Side-chain replacements in a minibinder against an Amycolatopsis anti-sigma factor antagonist

The target was an anti-sigma factor antagonist from Amycolatopsis.

Target sequence: MSRVPRVPEEPAGLTTPTPLRVSARWPGGDVAVLAVEGELDLATADRLGAAFRRLVARRPRVVVVDLSGVAFLGSSGLAAIASALTAGVELRIVAPGSLGRIFALTALDKVLDVYDSVEEALAAG

Starting binder sequence: MSELLREKIKELAEIFEKFEEIEKRLLYSGEGDPEEIAEAYEKFTKEAKAAVKEIKKELKKERQ

Predicted starting complex, target first:
């Protein structure tokens, strides 16, 4: 089954920031949630990587990467998530609906724990 | 985590990064035709699946 990612309809201006919001919270103890909203692509993947490294520096046992607010998940985003596997922290990925299909298409769901919601990811332990 | 498992994960990330350059050329520049785009995605998914299979194999070894 062939799939083509969406092509941007307008060029980004040199000074216009790409819309990606990354935020972290600690719902309890040593579990952290990194929430990602917007488009995760070539222009924004470094922001996710930097936020993830800052979070891991605080030595969580588990990081939940919440992609439920991601409107577009490009190959640069997948690369950042795959690289996170080397961080020495337990990863849980929240990727509902069509986002989860991307993980299945690449078989990443065979090596990453993928959940439909943050609630389910937190309940895992 | 074994050094071999870490290397396999790095290889997987590199497959995604290489594909980023292909996506940039074919999709964002408007230069790729549909058949070239489809072939690139097929190759990418095949390589990614193969790399994940190796990671899963190494994970099983660590559990045993």
């Amino acid at each position: 089954m062939s799939r083509v990612p969406r092509v941007p309809e307008e060029p980004a201006g040199l000074t216009t920031p790409t819309p990606l919001r990354v935020s972290a919270r600690w719902p309890g103890g040593d579990v952290a949630v990194l929430a990602v909203e917007g488009e995760l692509d070539l222009a924004t993947a470094d922001r996710l990587g930097a936020a993830f490294r800052r979070l891991v520096a605080r030595r969580p046992r588990v990081v939940v990467v919440d992609l439920s607010g991601v409107a577009f998940l490009g190959s640069s985003g997948l690369a950042a998530i795959a690289s996170a596997l080397t961080a020495g922290v337990e990863l849980r990925i929240v990727a509902p609906g069509s986002l989860g299909r991307i993980f299945a298409l690449t078989a990443l769901d065979k090596v990453l724990d993928v959940y439909d919601s943050v609630e389910e990811a937190l309940a895992a332990g | 985590m074994s050094e071999l498992l870490r290397e396999k994960i790095k290889e997987l990330a590199e497959i995604f990064e290489k594909f980023e350059e292909i996506e940039k050329r074919l999709l964002y520049s408007g230069e790729g035709d549909p058949e070239e785009i489809a072939e690139a995605y097929e190759k990418f998914t095949k390589e990614a699946k193969a790399a994940v299979k190796e990671i899963k194999k190494e994970l099983k070894k660590e559990r045993q």

All structures, and the effect of each sequence change, were inferred from computational predictions rather than measured.

In the first design, binder Glu17 was changed to Val, and predicted affinity rose. The glutamate, on the first helix, had only grazed target Ala79, whereas valine lay lightly against target Leu42, Ser76 and Ala79. Binder Phe16 also gained a backbone hydrogen bond to target Ser75. A small nonpolar group probably suited this patch better than a charge. This design became the parent sequence.

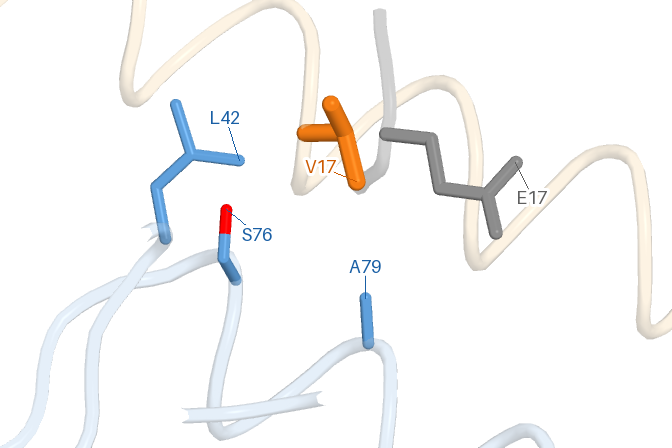
Binder Glu17 to Val near target Leu42, Ser76 and Ala79, with the old side chain gray, the new one orange and target residues blue. Each close-up shows one of several predicted models, with close polar atoms joined by dashes; only those that persist from model to model count as bonds in the text.

Replacing binder Phe16 with Gln was predicted to weaken binding greatly. The ring had rested against target Ser75, Leu78, Ala79, Thr106 and Leu108, and the variant could not be placed reliably. A polar amide was probably ill suited to this largely nonpolar site.

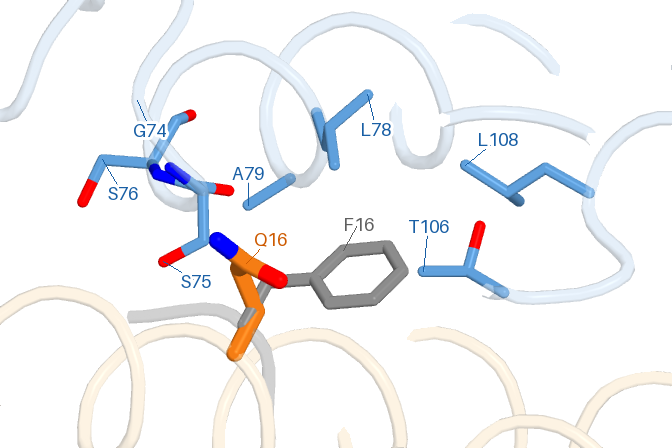
Binder Phe16 to Gln, laid onto the earlier pose, with target Ser75, Leu78, Ala79, Thr106 and Leu108.

A design combining binder Met1 to His, Glu20 to Gln, Lys49 to Arg and Leu59 to Gln was a poorer predicted binder. Glu20 had hydrogen-bonded to the backbone of target Leu42, Ser75 and Ser76, and glutamine kept none of these bonds. His1 lost contact with target Thr86 and Gln59 only brushed target Val111, although Arg49 bonded to the backbone of target Ala104 and Leu105. No single replacement could be blamed.

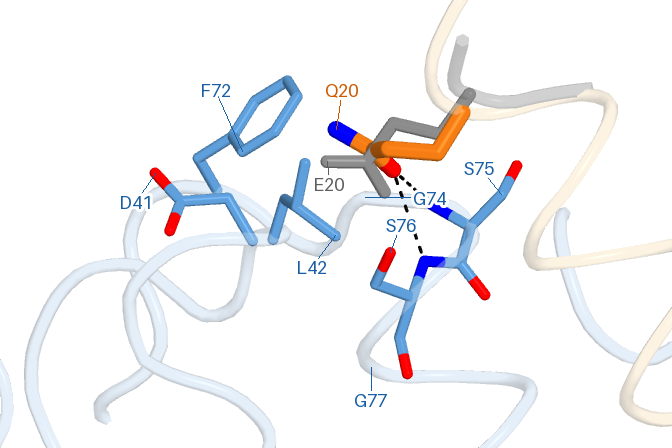
Binder Glu20 to Gln with target Asp41, Leu42, Ser75 and Ser76.

With binder Glu20 to Arg alone, predicted affinity fell. Arginine retained contact with target Leu42 and a backbone hydrogen bond to target Ser75 but lost the rest of the network. Backbone NH groups at the start of a helix, where target Ser75 and Ser76 lay, favor hydrogen-bond acceptors, which may explain why a carboxylate outperformed a positively charged donor.

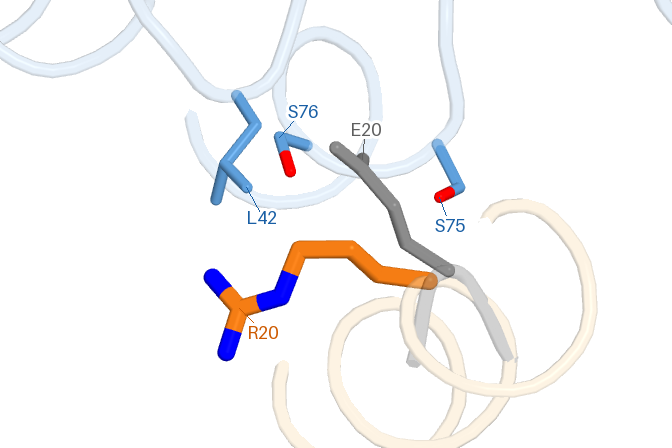
Binder Glu20 to Arg, with the old binder laid onto the new pose, beside target Leu42, Ser75 and Ser76.

Binder Glu20 to Tyr also lowered predicted affinity. No dependable pose emerged, so the new contacts were unknown, but a bulky phenol was unlikely to reproduce the hydrogen bonds of a carboxylate.

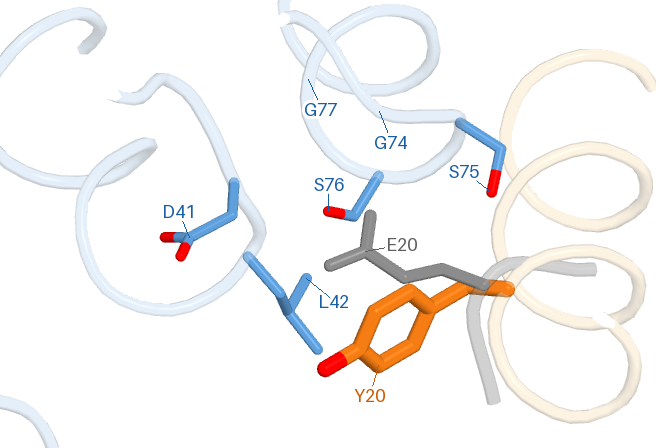
Binder Glu20 to Tyr near target Asp41, Leu42, Ser75 and Ser76.

On the binder's second helix, Lys49 to Tyr was predicted to weaken binding. Both side chains lay against target Ala107, so the ring found no new partner. Binder Val52 and Lys56 lost contact with target Leu108 and Val111, respectively, and Phe16 lost its hydrogen bond, suggesting that the ring shifted the binder's seating.

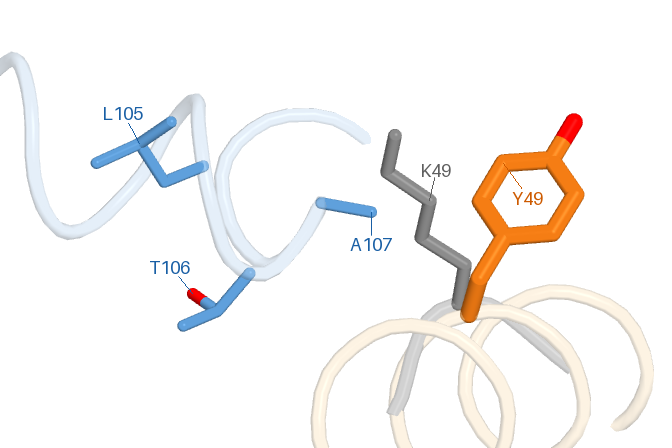
Binder Lys49 to Tyr with target Leu105, Thr106 and Ala107.

Together, binder Ile9 to Glu, Phe16 to Leu, Glu20 to Gln and Thr45 to Ser gave a much poorer predicted binder. Its pose was uncertain. The design put a charge where isoleucine had met target Leu85 and Thr86 and removed the Glu20 carboxylate, but the individual effects could not be separated.

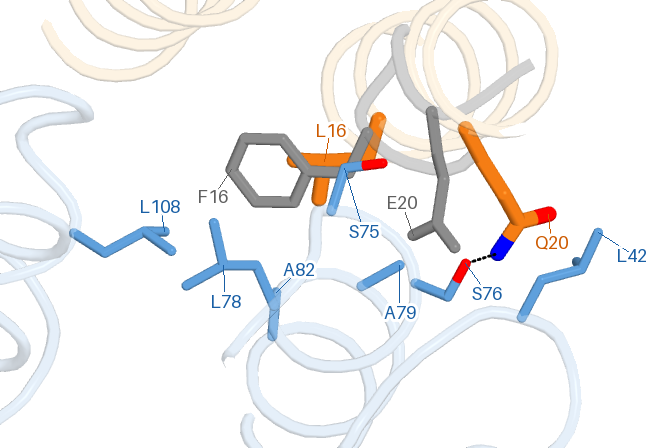
Binder Phe16 to Leu and Glu20 to Gln with target Leu42, Ser75, Ser76, Leu78 and Ala79.

Predicted affinity fell when binder Lys56 was changed to Pro. Lysine had leaned on target Val111, while proline made no lasting contact, and binder Val52 traded target Leu108 and Val111 for Lys110. Proline lacks a backbone NH and may have distorted the second helix.

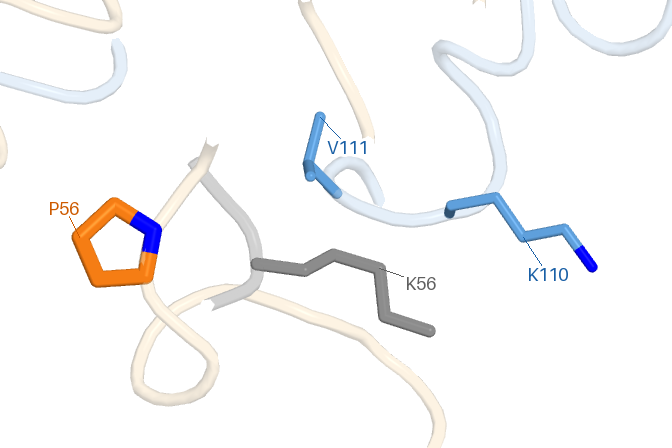
Binder Lys56 to Pro with target Lys110 and Val111.

The combination of binder Lys24 to Ser, Ala48 to Arg, Lys56 to Ile and Leu59 to Ile was predicted to weaken binding. Arg48 added a hydrogen bond to the backbone of target Thr106, but Ser24 no longer reached target Leu42. Ile56 met target Lys110 instead of Val111, and Ile59 also left Val111. Reduced coverage of that valine was one plausible cause.

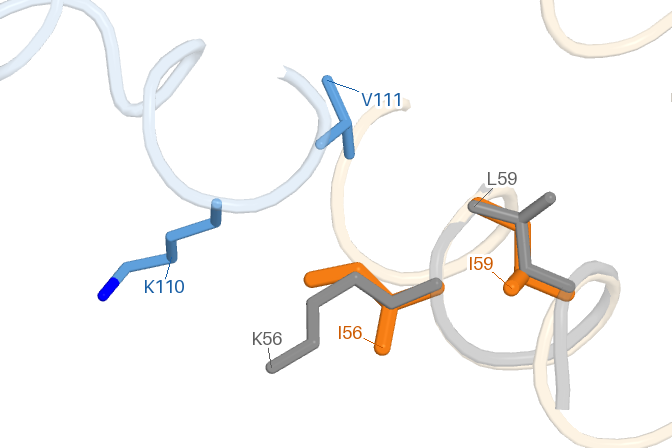
Binder Lys56 to Ile and Leu59 to Ile with target Lys110 and Val111.

Binder Ala13 to Tyr produced a poorer predicted binder. Both residues touched target Ala79, so the contacts did not explain the decline, though space for a ring may have been limited.

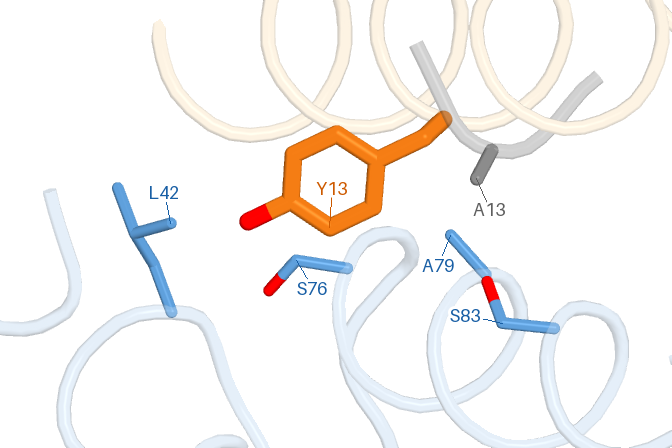
Binder Ala13 to Tyr with target Leu42, Ser76, Ala79 and Ser83.

With binder Ile9 to Ser, Leu12 to Ile, Ala13 to Thr and Phe16 to Tyr, predicted affinity fell sharply. The model found no reliable arrangement. Three of the replacements added hydroxyl groups to the nonpolar face that had met target Leu78, Ala79 and Leu85, a possible collective cause.

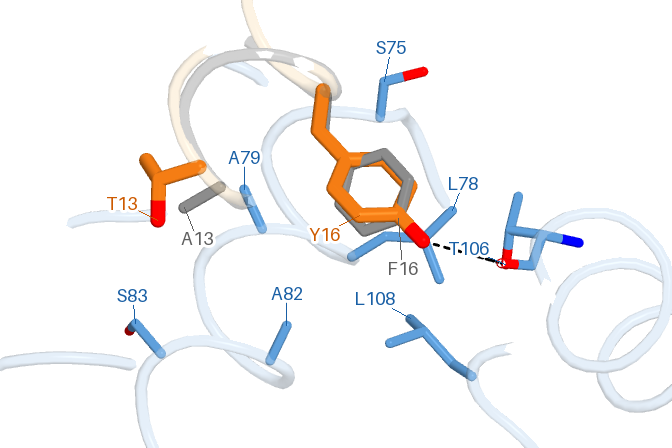
Binder Phe16 to Tyr and Ala13 to Thr with target Leu78, Ala79, Ala82 and Leu108.

Binder Phe16 to Leu, made alone, was predicted to strengthen binding greatly. Leucine kept the backbone hydrogen bond to target Ser75 and the packing against Ser75, Leu78 and Ala79, but gave up target Thr106 and Leu108. Binder Val17 settled onto target Ser76, while Glu20 came close to the like-charged target Asp41. A smaller nonpolar residue may have let the helix seat better. The earlier loss with Leu16 therefore probably arose from the accompanying replacements. This design became the parent sequence.

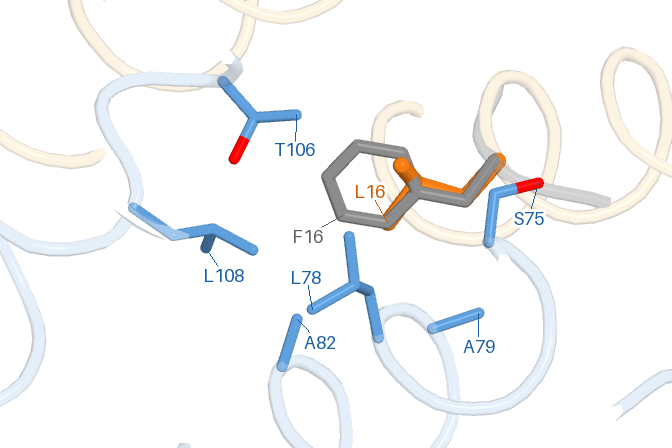
Binder Phe16 to Leu with target Ser75, Leu78, Ala79, Thr106 and Leu108.

Changing binder Lys53 to Arg left predicted affinity essentially unchanged. Neither side chain engaged the target steadily, and the charge was conserved. The parent sequence was retained.

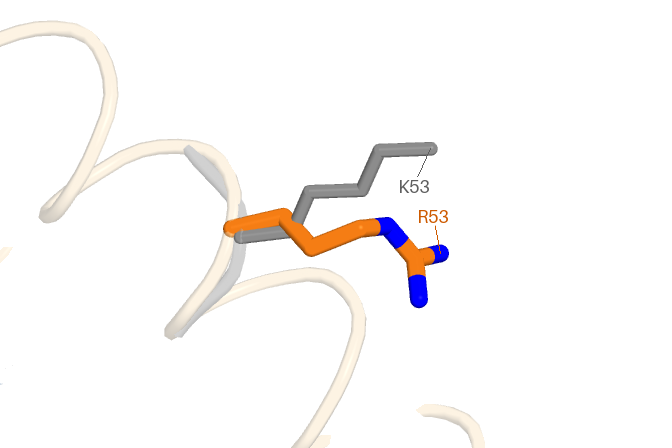
Binder Lys53 to Arg, with no target residue near enough to be drawn.

Binder Ile9 to Val made little difference to predicted binding. Valine preserved the contacts with target Leu85 and Thr86 and added Ser83, suggesting that either branched nonpolar residue sufficed. Ile9 was kept.

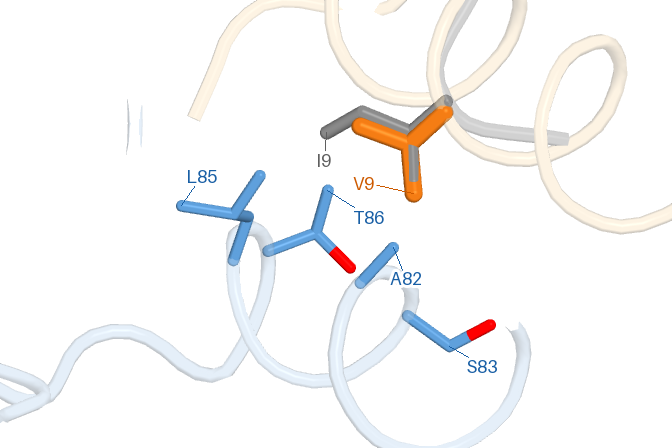
Binder Ile9 to Val with target Ala82, Ser83, Leu85 and Thr86.

A design carrying binder Val17 to Asn, Glu20 to Asn, Lys24 to Trp and Thr45 to Ile was a far poorer predicted binder. The shorter Asn20 kept some hydrogen bonding to target Ser75 and Ser76 but lost Glu20's wider backbone network. Asn17 only skimmed the target, and Trp24 lost target Leu42. Firmer packing of Ile45 on target Leu105 evidently did not compensate.

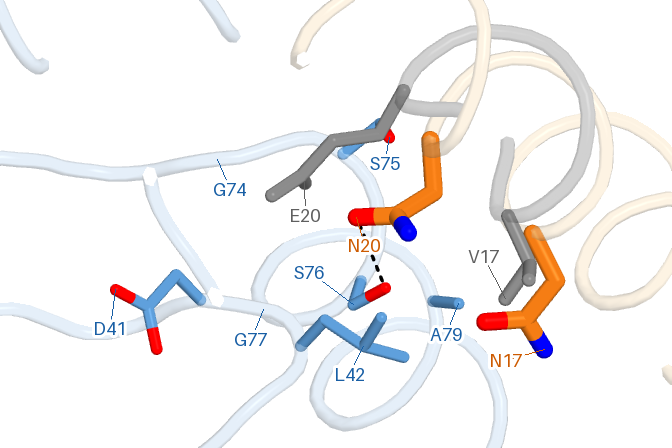
Binder Glu20 to Asn and Val17 to Asn with target Leu42, Ser75, Ser76 and Ala79.

Predicted affinity rose with binder Leu16 to Ala, Thr45 to Leu, Ala48 to Met and Leu59 to Met. Ala16 relinquished target Leu78 but stayed on Ser75 and Ala79. Leu45 packed against target Leu105, which threonine had scarcely reached, Met48 extended from target Thr106 to Leu108, and Met59 remained on target Val111. Binder Leu12 also gained contact with target Leu108. Larger nonpolar residues on the second helix may have complemented the smaller one at position 16, although none was tested alone. This design became the parent sequence.

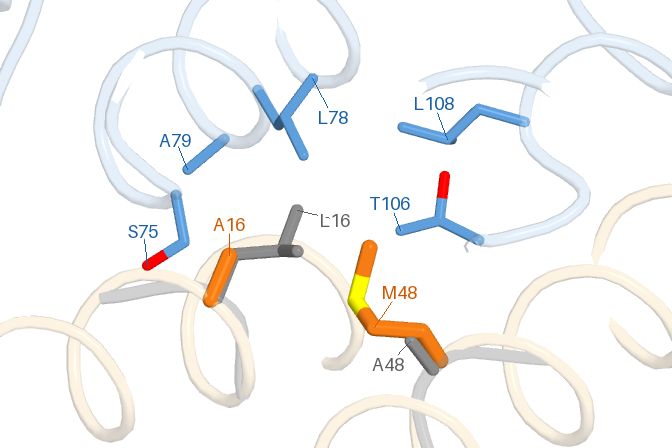
Binder Leu16 to Ala and Ala48 to Met with target Ser75, Leu78, Ala79, Thr106 and Leu108.

Binder Met1 to Trp, Phe19 to Tyr, Glu20 to Gly and Leu45 to Met were together predicted to weaken binding substantially. Trp1 hydrogen-bonded to the backbone of target Leu85, Met45 added contact with target Thr106, and Tyr19, like phenylalanine, grazed target Ser75. Gly20 lost all of the glutamate's hydrogen bonds, the likeliest cause, though it was not isolated.

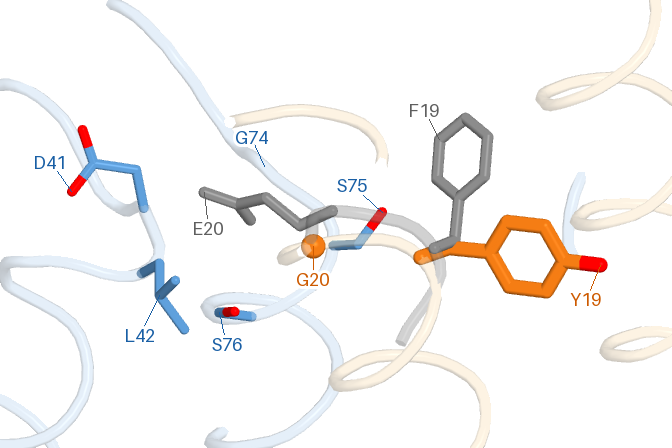
Binder Glu20 to Gly and Phe19 to Tyr with target Asp41, Leu42, Ser75 and Ser76.

The best design carried Ala16, Val17, Leu45, Met48 and Met59. It had a confidently modelled interface and was a far better predicted binder than the starting sequence.

Final binder sequence: MSELLREKIKELAEIAVKFEEIEKRLLYSGEGDPEEIAEAYEKFLKEMKAAVKEIKKEMKKERQ

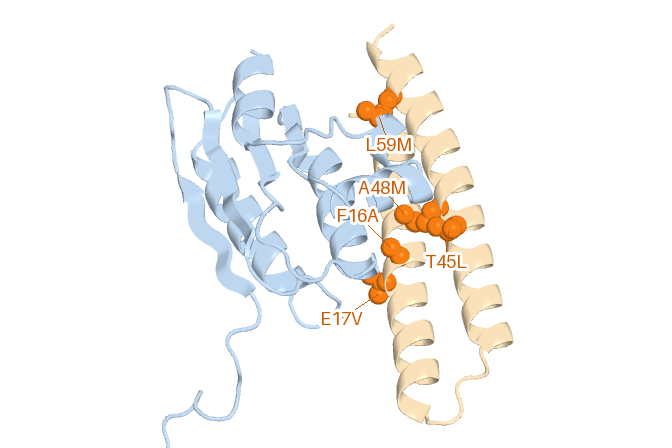
The final complex, with the target pale blue, the binder pale orange and side chains that differ from the start as orange spheres.

Overall, the predictions favored glutamate at binder position 20, hydrogen-bonded to target Leu42, Ser75 and Ser76 despite the nearby Asp41. Around it they favored compact nonpolar residues facing target Ser75, Ser76 and Ala79: alanine at 13, valine at 17, and leucine at 16, or alanine there alongside larger second-helix residues. Isoleucine or valine at binder position 9 suited target Leu85 and Thr86. On the second helix, the preferred design covered target Leu105 to Leu108 with Phe44, Leu45, Met48 and Val52, and target Val111 with Val52, Ile55, Lys56 and Met59. The predictions argued against replacing binder Glu20, and against a polar residue at 16, tyrosine at 13 or 49, and proline at 56.